Researcher: Which surface of the target, a DUF1642 domain-containing protein, does this minibinder cover?

Target sequence: MGSSHTRGYQRTTRNRGIPMNYAYLIINNNVVCGTRAVEMGITEEKYKSLPEKEQQYYVEEAAWEYAEVYPEEREDCLTLVVSLGLVGCDTEVDTDLETLEEWEELDISAKNSLIREAFWEAVDCHVVFEPNDEEAEKHTNHWR

Starting binder sequence: SQEAEVDRLLDQIEPLVEKIGDEEYDEEFDMHMNVAAEMMQNGEDLTKLITGLNKFLEATQKAQ

Computed backbone of the complex, before any changes:
């Protein structure tokens, strides 16, 4: 029984010196100033107790939280724009397609495959553990 | 020089961001200013910053 629901113990941490940290994903689309710190919704203790496959589930959920990937037609090629929701800080990934018409003719499975490929080509991320959002946000100033 | 190009881009972007008047754009512009200052102080290569500033300039122009 791996329960951590010890009610009375966790209600007061005054003068205990045991900080409660949470997992945050620091995610960057390889553009200067294109970094976010995203809440993963799990404590450090719980996250570290998970098998790697379940840890990856939390990474995936956080990575896509603010993300959008969409096609954009350039002069003679089609790119996929990868956004983490930061104005002016998007990345574009080349495709083998030339036009929006070619994109529209792809079935959903092919579109999703290209979207995922572009996203993970453009994006780097890693997990940090901090007591709150303010401390987590400090990690966004160090990504270049 | 790279520093001159960064300064030129920031000078072009600033009035556009001010005209937009949107907090998100203000915050992203301030971040670019701070990163630029730090990188120049440290003598870092500015190629990625210049690339990012050109992207930001394009975005602020489209938001007009």
């Amino acid at each position: 029984m791996g329960s951590s629901h010890t009610r009375g113990y966790q209600r007061t941490t005054r003068n205990r010196g045991i900080p409660m940290n949470y997992a945050y994903l620091i995610i960057n689309n390889n553009v200067v100033c294109g970094t976010r710190a995203v809440e993963m919704g799990i404590t450090e203790e719980k996250y570290k107790s998970l098998p790697e496959k379940e840890q990856q589930y939390y990474v995936e959920e956080a990575a896509w939280e603010y993300a959008e990937v969409y096609p954009e037609e350039r002069e003679d090629c089609l790119t996929l724009v990868v956004s983490l929701g930061l104005v002016g800080c998007d990345t574009e990934v080349d495709t083998d397609l030339e036009t929006l018409e070619e994109w529209e003719e792809l079935d959903i499975s092919a579109k999703n495959s290209l979207i995922r490929e572009a996203f993970w080509e453009a994006v780097d991320c890693h997990v940090v553990f901090e007591p709150n959002d303010e401390e987590a946000e400090k990690h966004t100033n160090h990504w270049r | 020089s790279q520093e001159a190009e960064v300064d030129r881009l920031l000078d072009q972007i600033e009035p556009l961001v001010e005209k937009i008047g949107d907090e998100e754009y203000d915050e992203e512009f301030d971040m670019h200013m701070n990163v630029a200052a730090e990188m120049m102080q440290n003598g870092e290569d500015l190629t990625k910053l210049i690339t990012g500033l050109n992207k930001f300039l394009e975005a602020t122009q489209k938001a007009q």

Modeller: Mostly loops. The binder's second and third helices lie across target Val31 to Cys33, Leu86 to Asp90, and the terminal Arg144. All structures and outcomes here are predictions, untested by experiment.

Researcher: In helix 2, binder His32 and Val35 touch target Cys33, while Asp26 has no steady contact. What do Asp26Glu, His32Leu and Val35Ala do?

Modeller: The variant ranks far worse than the start, our incumbent, and has no reliable pose. Changing two neighbours of target Cys33 may spoil the fit there.

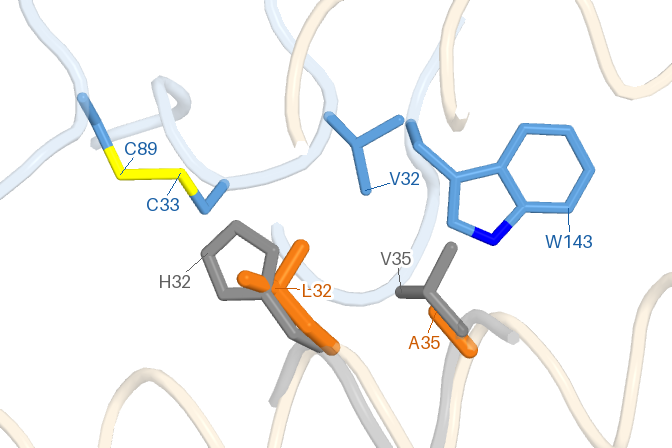
Binder His32Leu and Val35Ala near target Cys33 and Trp143, with old side chains gray, new ones orange and target residues blue. Only one of the repeated predictions is pictured each time, with dashes for its possible hydrogen bonds; the text counts only contacts that most of the models share.

Researcher: What about His32Leu with Glu44Gln? The binder's loop residue Glu44 forms a salt bridge with target Arg144.

Modeller: Again far worse, with no dependable placement. Leucine lacks histidine's flat, polar ring, though neither edit is isolated.

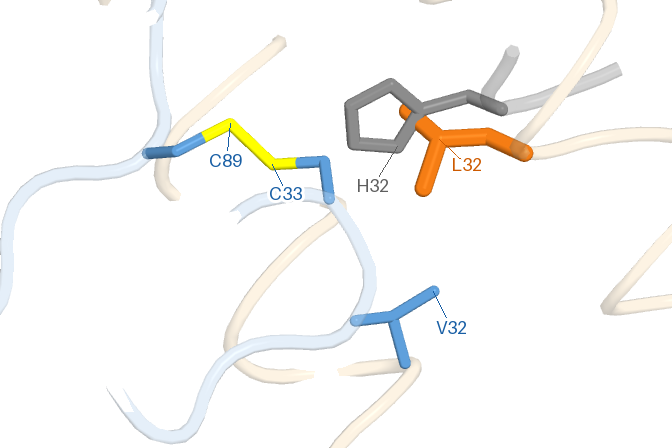
Binder His32Leu beside target Val32, Cys33 and Cys89.

Researcher: And that pair plus Thr51Glu, at a helix 3 position without steady contact?

Modeller: It also ranks far worse. The pose is uncertain, so the added acid apparently cannot compensate for the pair.

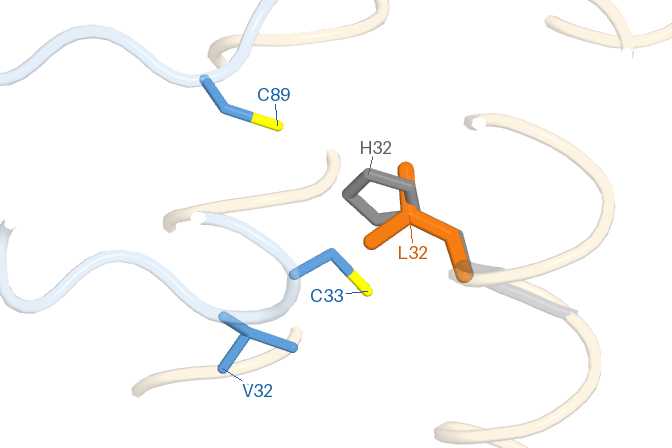
Binder His32Leu overlaid on the incumbent's pose, near target Cys33 and Cys89.

Researcher: Binder Glu38 pairs with target Arg144, Lys55 touches target Val31 and hydrogen-bonds to Asp90's backbone, and Lys62 sits near target Arg74. How do Glu38Asp, Lys55Arg and Lys62Tyr fare?

Modeller: They rank far worse, leaving no trustworthy contacts. A shorter acid and a bulkier base may cost more than relieving the repulsion from target Arg74 gains.

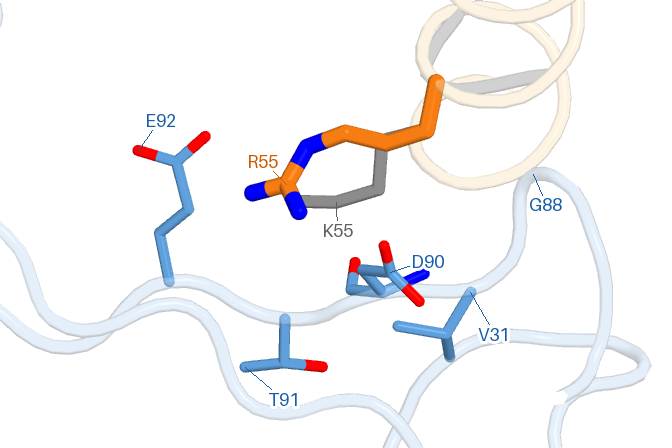
Binder Lys55Arg overlaid on the incumbent's pose, near target Val31 and Asp90.

Researcher: What of His32Trp, beside target Cys33, with Ala59Asn, where alanine grazes target Gly88?

Modeller: That ranks far worse and cannot be placed confidently. Both side chains grow, so crowding is plausible.

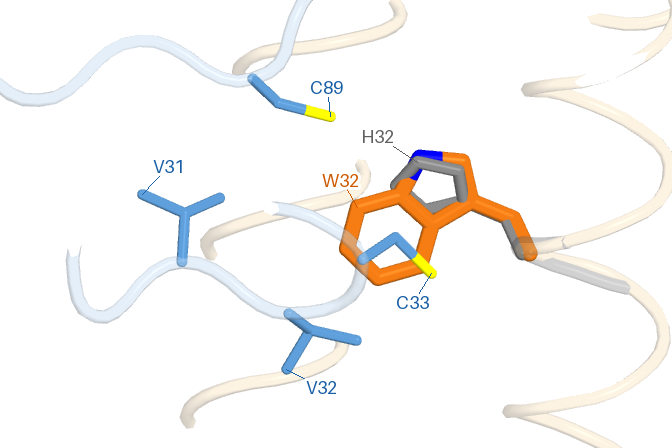
Binder His32Trp overlaid on the incumbent's pose, near target Cys33 and Cys89.

Researcher: Binder Phe56 rests on target Val87 and Gly88. Suppose Phe56Ile joins His32Phe and Glu44Asp?

Modeller: The ranking is far worse, and the pose unresolved. Keeping a ring at binder position 32 seems insufficient here, though either accompanying edit could be responsible.

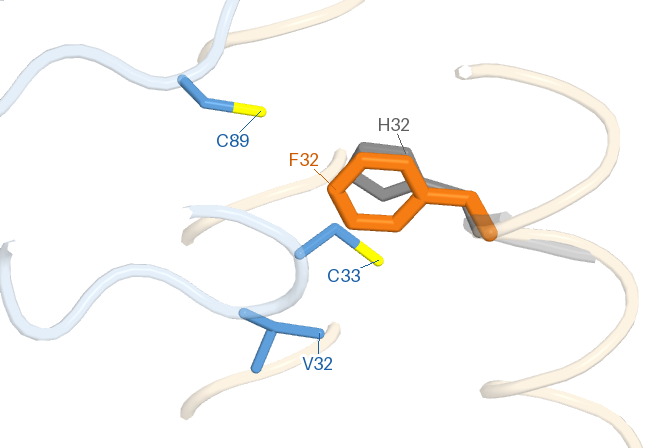
Binder His32Phe overlaid on the incumbent's pose, near target Val32 and Cys33.

Researcher: Binder Glu38 and Met39 both contact target Arg144. What happens with Glu38Asn and Met39Asp?

Modeller: This variant ranks far worse, without a reliable pose. Moving the acid along one position probably cannot replace methionine's nonpolar packing.

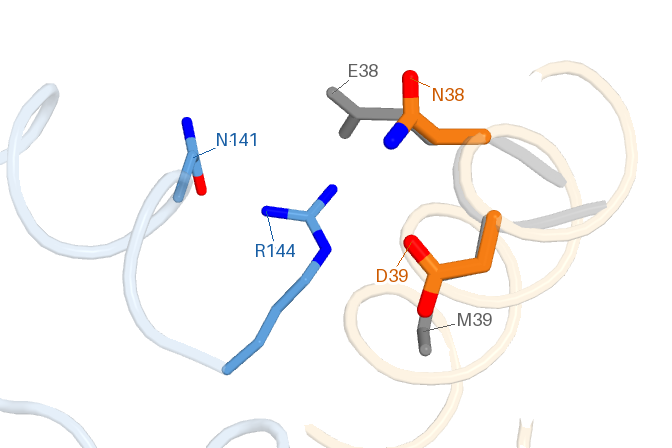
Binder Glu38Asn and Met39Asp overlaid on the incumbent's pose, near target Asn141 and Arg144.

Researcher: And Tyr25Met with Val35Arg, where the original residues lean on target Val87 and Cys33, respectively?

Modeller: They rank far worse. No clear arrangement emerges, but a long, charged arginine may fit poorly in compact valine's place.

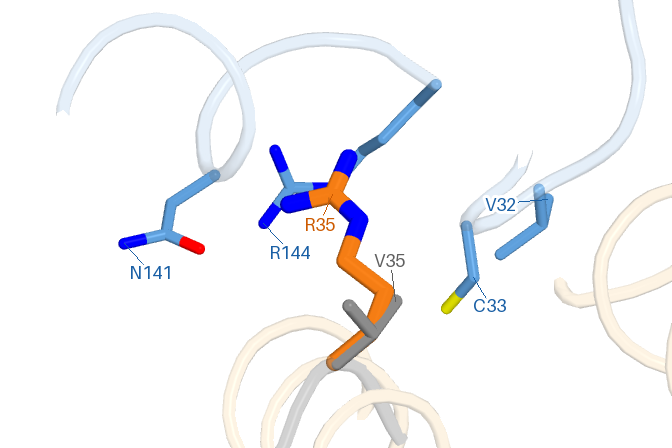
Binder Val35Arg overlaid on the incumbent's pose, near target Cys33 and Arg144.

Researcher: Returning to the pair facing target Arg144, what about Glu38Lys and Met39Val, plus Lys62Leu near target Arg74?

Modeller: Together they rank far worse, with uncertain placement. Lysine may turn the attraction to target Arg144 into repulsion.

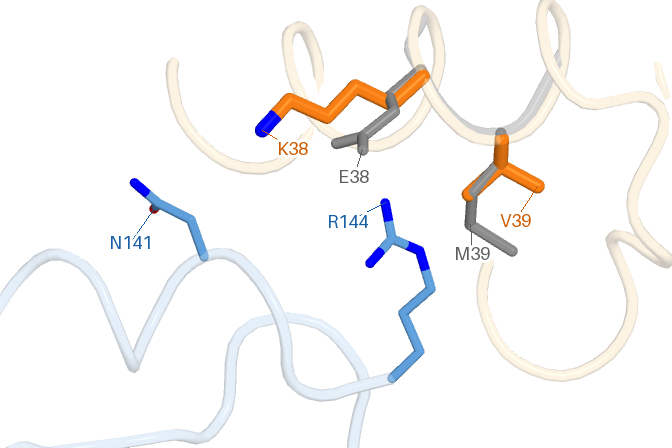
Binder Glu38Lys and Met39Val overlaid on the incumbent's pose, near target Asn141 and Arg144.

Researcher: Binder Met31 lies against target Cys33, and Ala59 skims target Gly88. How do Met31Val and Ala59Arg compare?

Modeller: Far worse than the incumbent, with no credible pose. Valine may lack methionine's reach, or arginine may crowd the target loop.

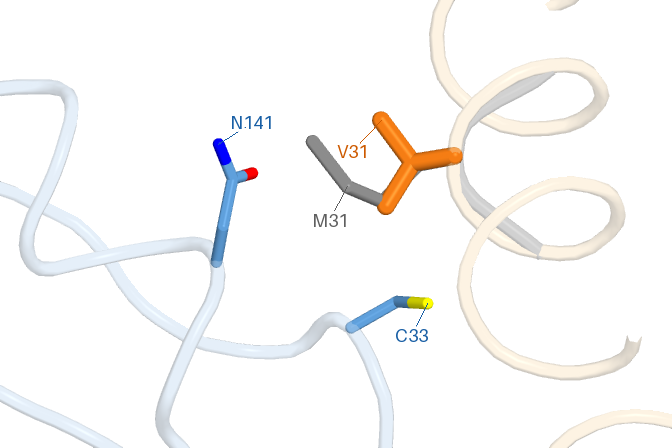
Binder Met31Val overlaid on the incumbent's pose, near target Cys33 and Asn141.

Researcher: Binder Glu28 touches target Leu86 and Val87, Glu44 pairs with target Arg144, and Glu58 has no steady partner. What do Glu28Gln, Glu44Gln and Glu58Asp give?

Modeller: A variant that ranks better and becomes the incumbent. Binder Gln28 keeps its packing and adds a hydrogen bond to target Cys33's backbone. Binder Gln44 and Met39 now meet target Trp143, Glu38 loses its salt bridge too, and Asp58 makes no steady contact. Glutamine can donate a hydrogen bond where charged glutamate cannot, which may explain the gain, but the edits share the credit.

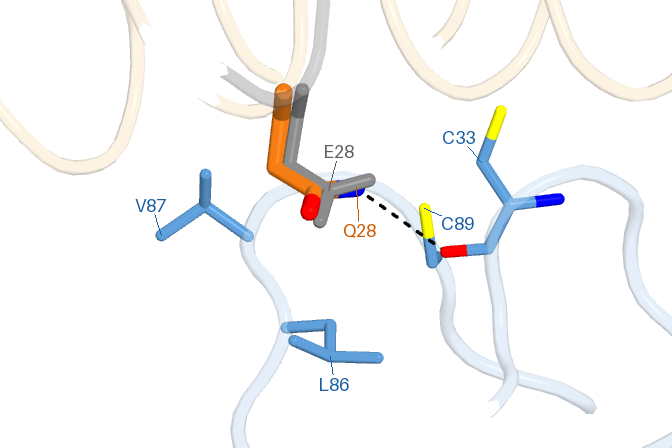
Binder Glu28Gln among target Cys33, Leu86, Val87 and Cys89.

Researcher: Binder Glu24 touches target Val87, while Gly52 in helix 3 has no steady contact. What about Glu24Asp with Gly52Ala?

Modeller: This ranks better, and both edits carry forward. Binder Asp24 still touches target Val87, Ala52 reaches target Val32, and Val35 gains target Asn141. Alanine's methyl plausibly fills a small gap and steadies the helix, although its effect is not isolated.

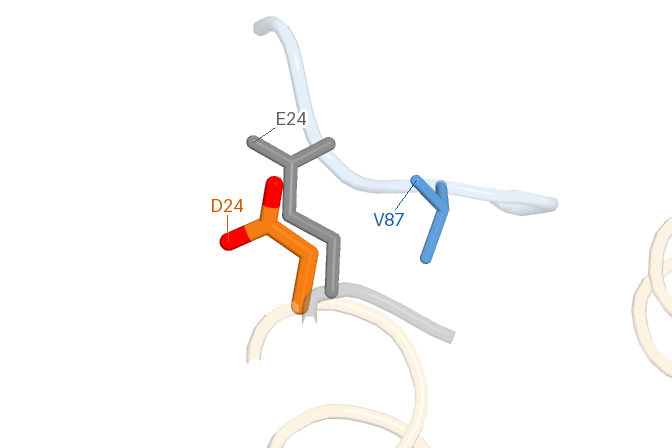
Binder Glu24Asp beside target Val87.

Researcher: Binder Met31 now contacts target Cys33, Thr140 and Asn141, and Leu49 brushes target Val32. What follows from Met31Asp and Leu49Tyr?

Modeller: A far worse ranking. Binder Tyr49 settles against target Val32, but Asp31 hardly reaches target Cys33, and Val35 loses target Asn141. A short, charged side chain likely cannot supply methionine's packing.

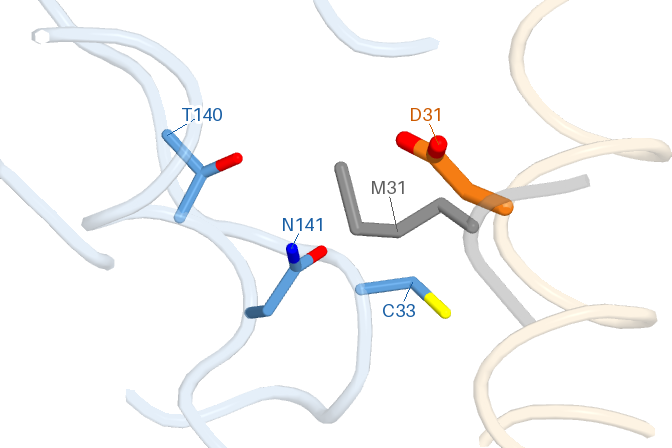
Binder Met31Asp near target Cys33, Thr140 and Asn141.

Researcher: What about Tyr25Leu, Gln28Met and His32Met? Between them, the old residues cover target Cys33, Leu86 and Val87.

Modeller: The variant ranks far worse and has no dependable pose. Methionine cannot reproduce glutamine's hydrogen bond, and losing two rings may hurt as well.

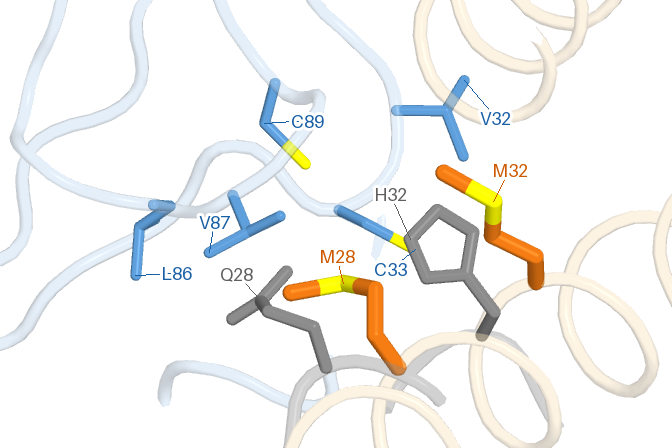
Binder Gln28Met and His32Met near target Cys33, Leu86 and Val87.

Researcher: Binder Asn34 only grazes target Asn141, while Lys19 in helix 1 and Thr51 lack steady contacts. How do Lys19Arg, Asn34Leu and Thr51Glu fare?

Modeller: They rank better, making a new incumbent. Binder Leu34 sits against target Asn141, while Arg19 and Glu51 still lack steady partners. Leucine's added packing and its preference for helices are plausible reasons, though the other edits may contribute indirectly.

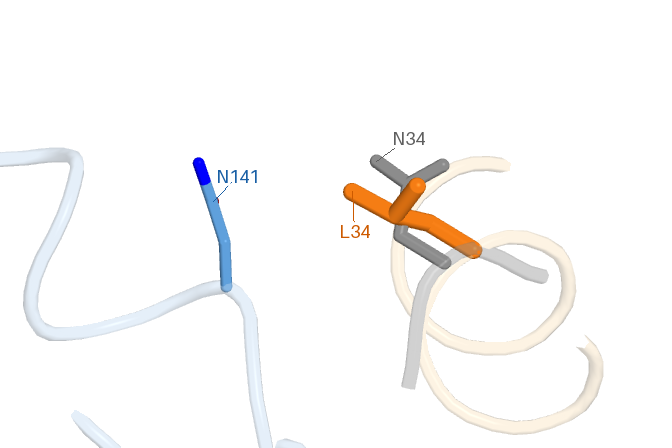
Binder Asn34Leu beside target Asn141.

Researcher: Binder Asp24 and Tyr25 touch target Val87, and His32 touches target Cys33. What of Asp24Val, Tyr25Ile and His32Val?

Modeller: That ranks far worse. Binder positions 25 and 32 keep their partners, Val24 loses contact, and Leu49 gains target Val32. Binder Gln28 switches its hydrogen bond from the backbone of target Cys33 to that of Val87. Three beta-branched residues, which suit helices poorly, may shift how helix 2 sits.

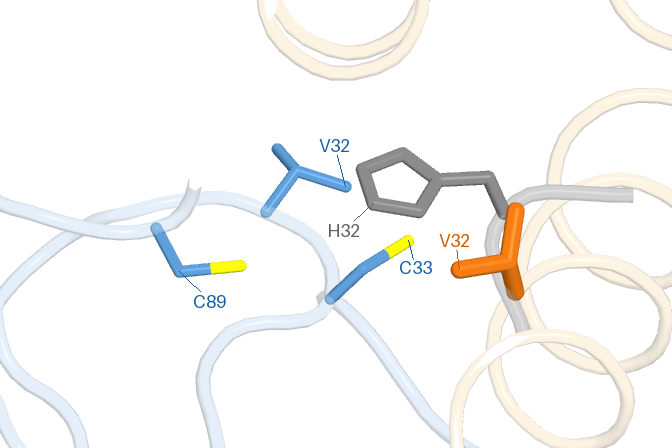
Binder His32Val near target Val32, Cys33 and Cys89.

Researcher: In the incumbent, Met31 rests on target Cys33 and Phe56 on target Val87. What do Met31His and Phe56Leu do?

Modeller: They rank worse. Binder His31 touches target Cys33 and Thr140 and hydrogen-bonds to the latter's backbone. However, binder Leu56 only brushes target Val87 and Gly88, and Asp24 loses target Val87. Thinner packing on that loop seems to outweigh the new bond.

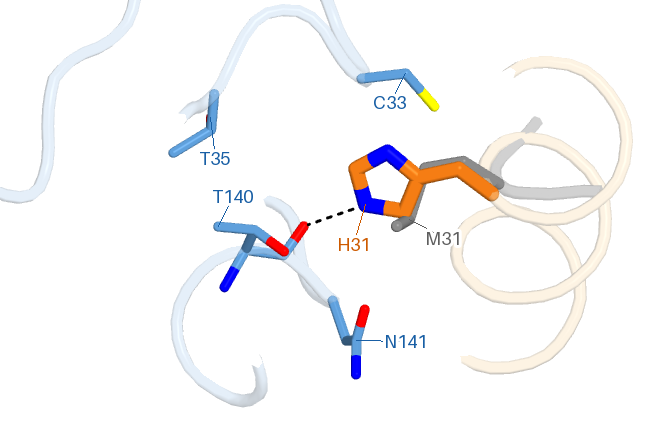
Binder Met31His near target Cys33, Thr140 and Asn141.

Researcher: Which design is best overall?

Modeller: The one carrying Lys19Arg, Glu24Asp, Glu28Gln, Asn34Leu, Glu44Gln, Thr51Glu, Gly52Ala and Glu58Asp. It ranks far better than the start, and its interface is confidently predicted.

Final binder sequence: SQEAEVDRLLDQIEPLVERIGDEDYDEQFDMHMLVAAEMMQNGQDLTKLIEALNKFLDATQKAQ

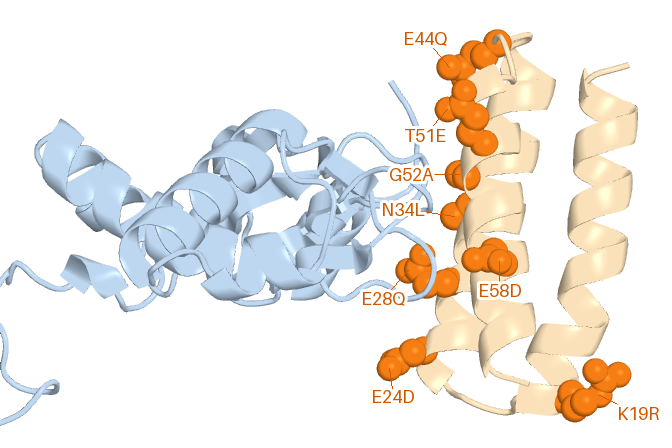
The final complex, with the target pale blue, the binder pale orange and side chains that differ from the start as orange spheres.

Researcher: So what does this target want from a binder?

Modeller: The predictions favor close packing on its loops, with hydrogen bonds to their backbone. Target Cys33 takes a long nonpolar Met31, the ring of His32 and a compact Val35 from the binder. The amide of binder Gln28 bonds to that cysteine's backbone while the side chain covers target Leu86 and Val87. Binder Asp24 and the aromatic Tyr25 and Phe56 also gather around target Val87.

Nearby, the binder's small Ala52 fits target Val32, and its long Lys55 spans target Val31 and Asp90. Along the target's tail, binder Leu34 meets Asn141, binder Glu38 meets His142, and the long chains of binder Met39 and Lys48 meet Trp143. Salt bridges to target Arg144 appear dispensable.

Because the edits come in groups, the cautions are inferences. The predictions favor keeping binder His32, since every variant replacing it ranks far worse. They also argue against short side chains at binder positions 31 and 39, arginine at 35, larger residues at 59, and losing the rings at 25 and 56.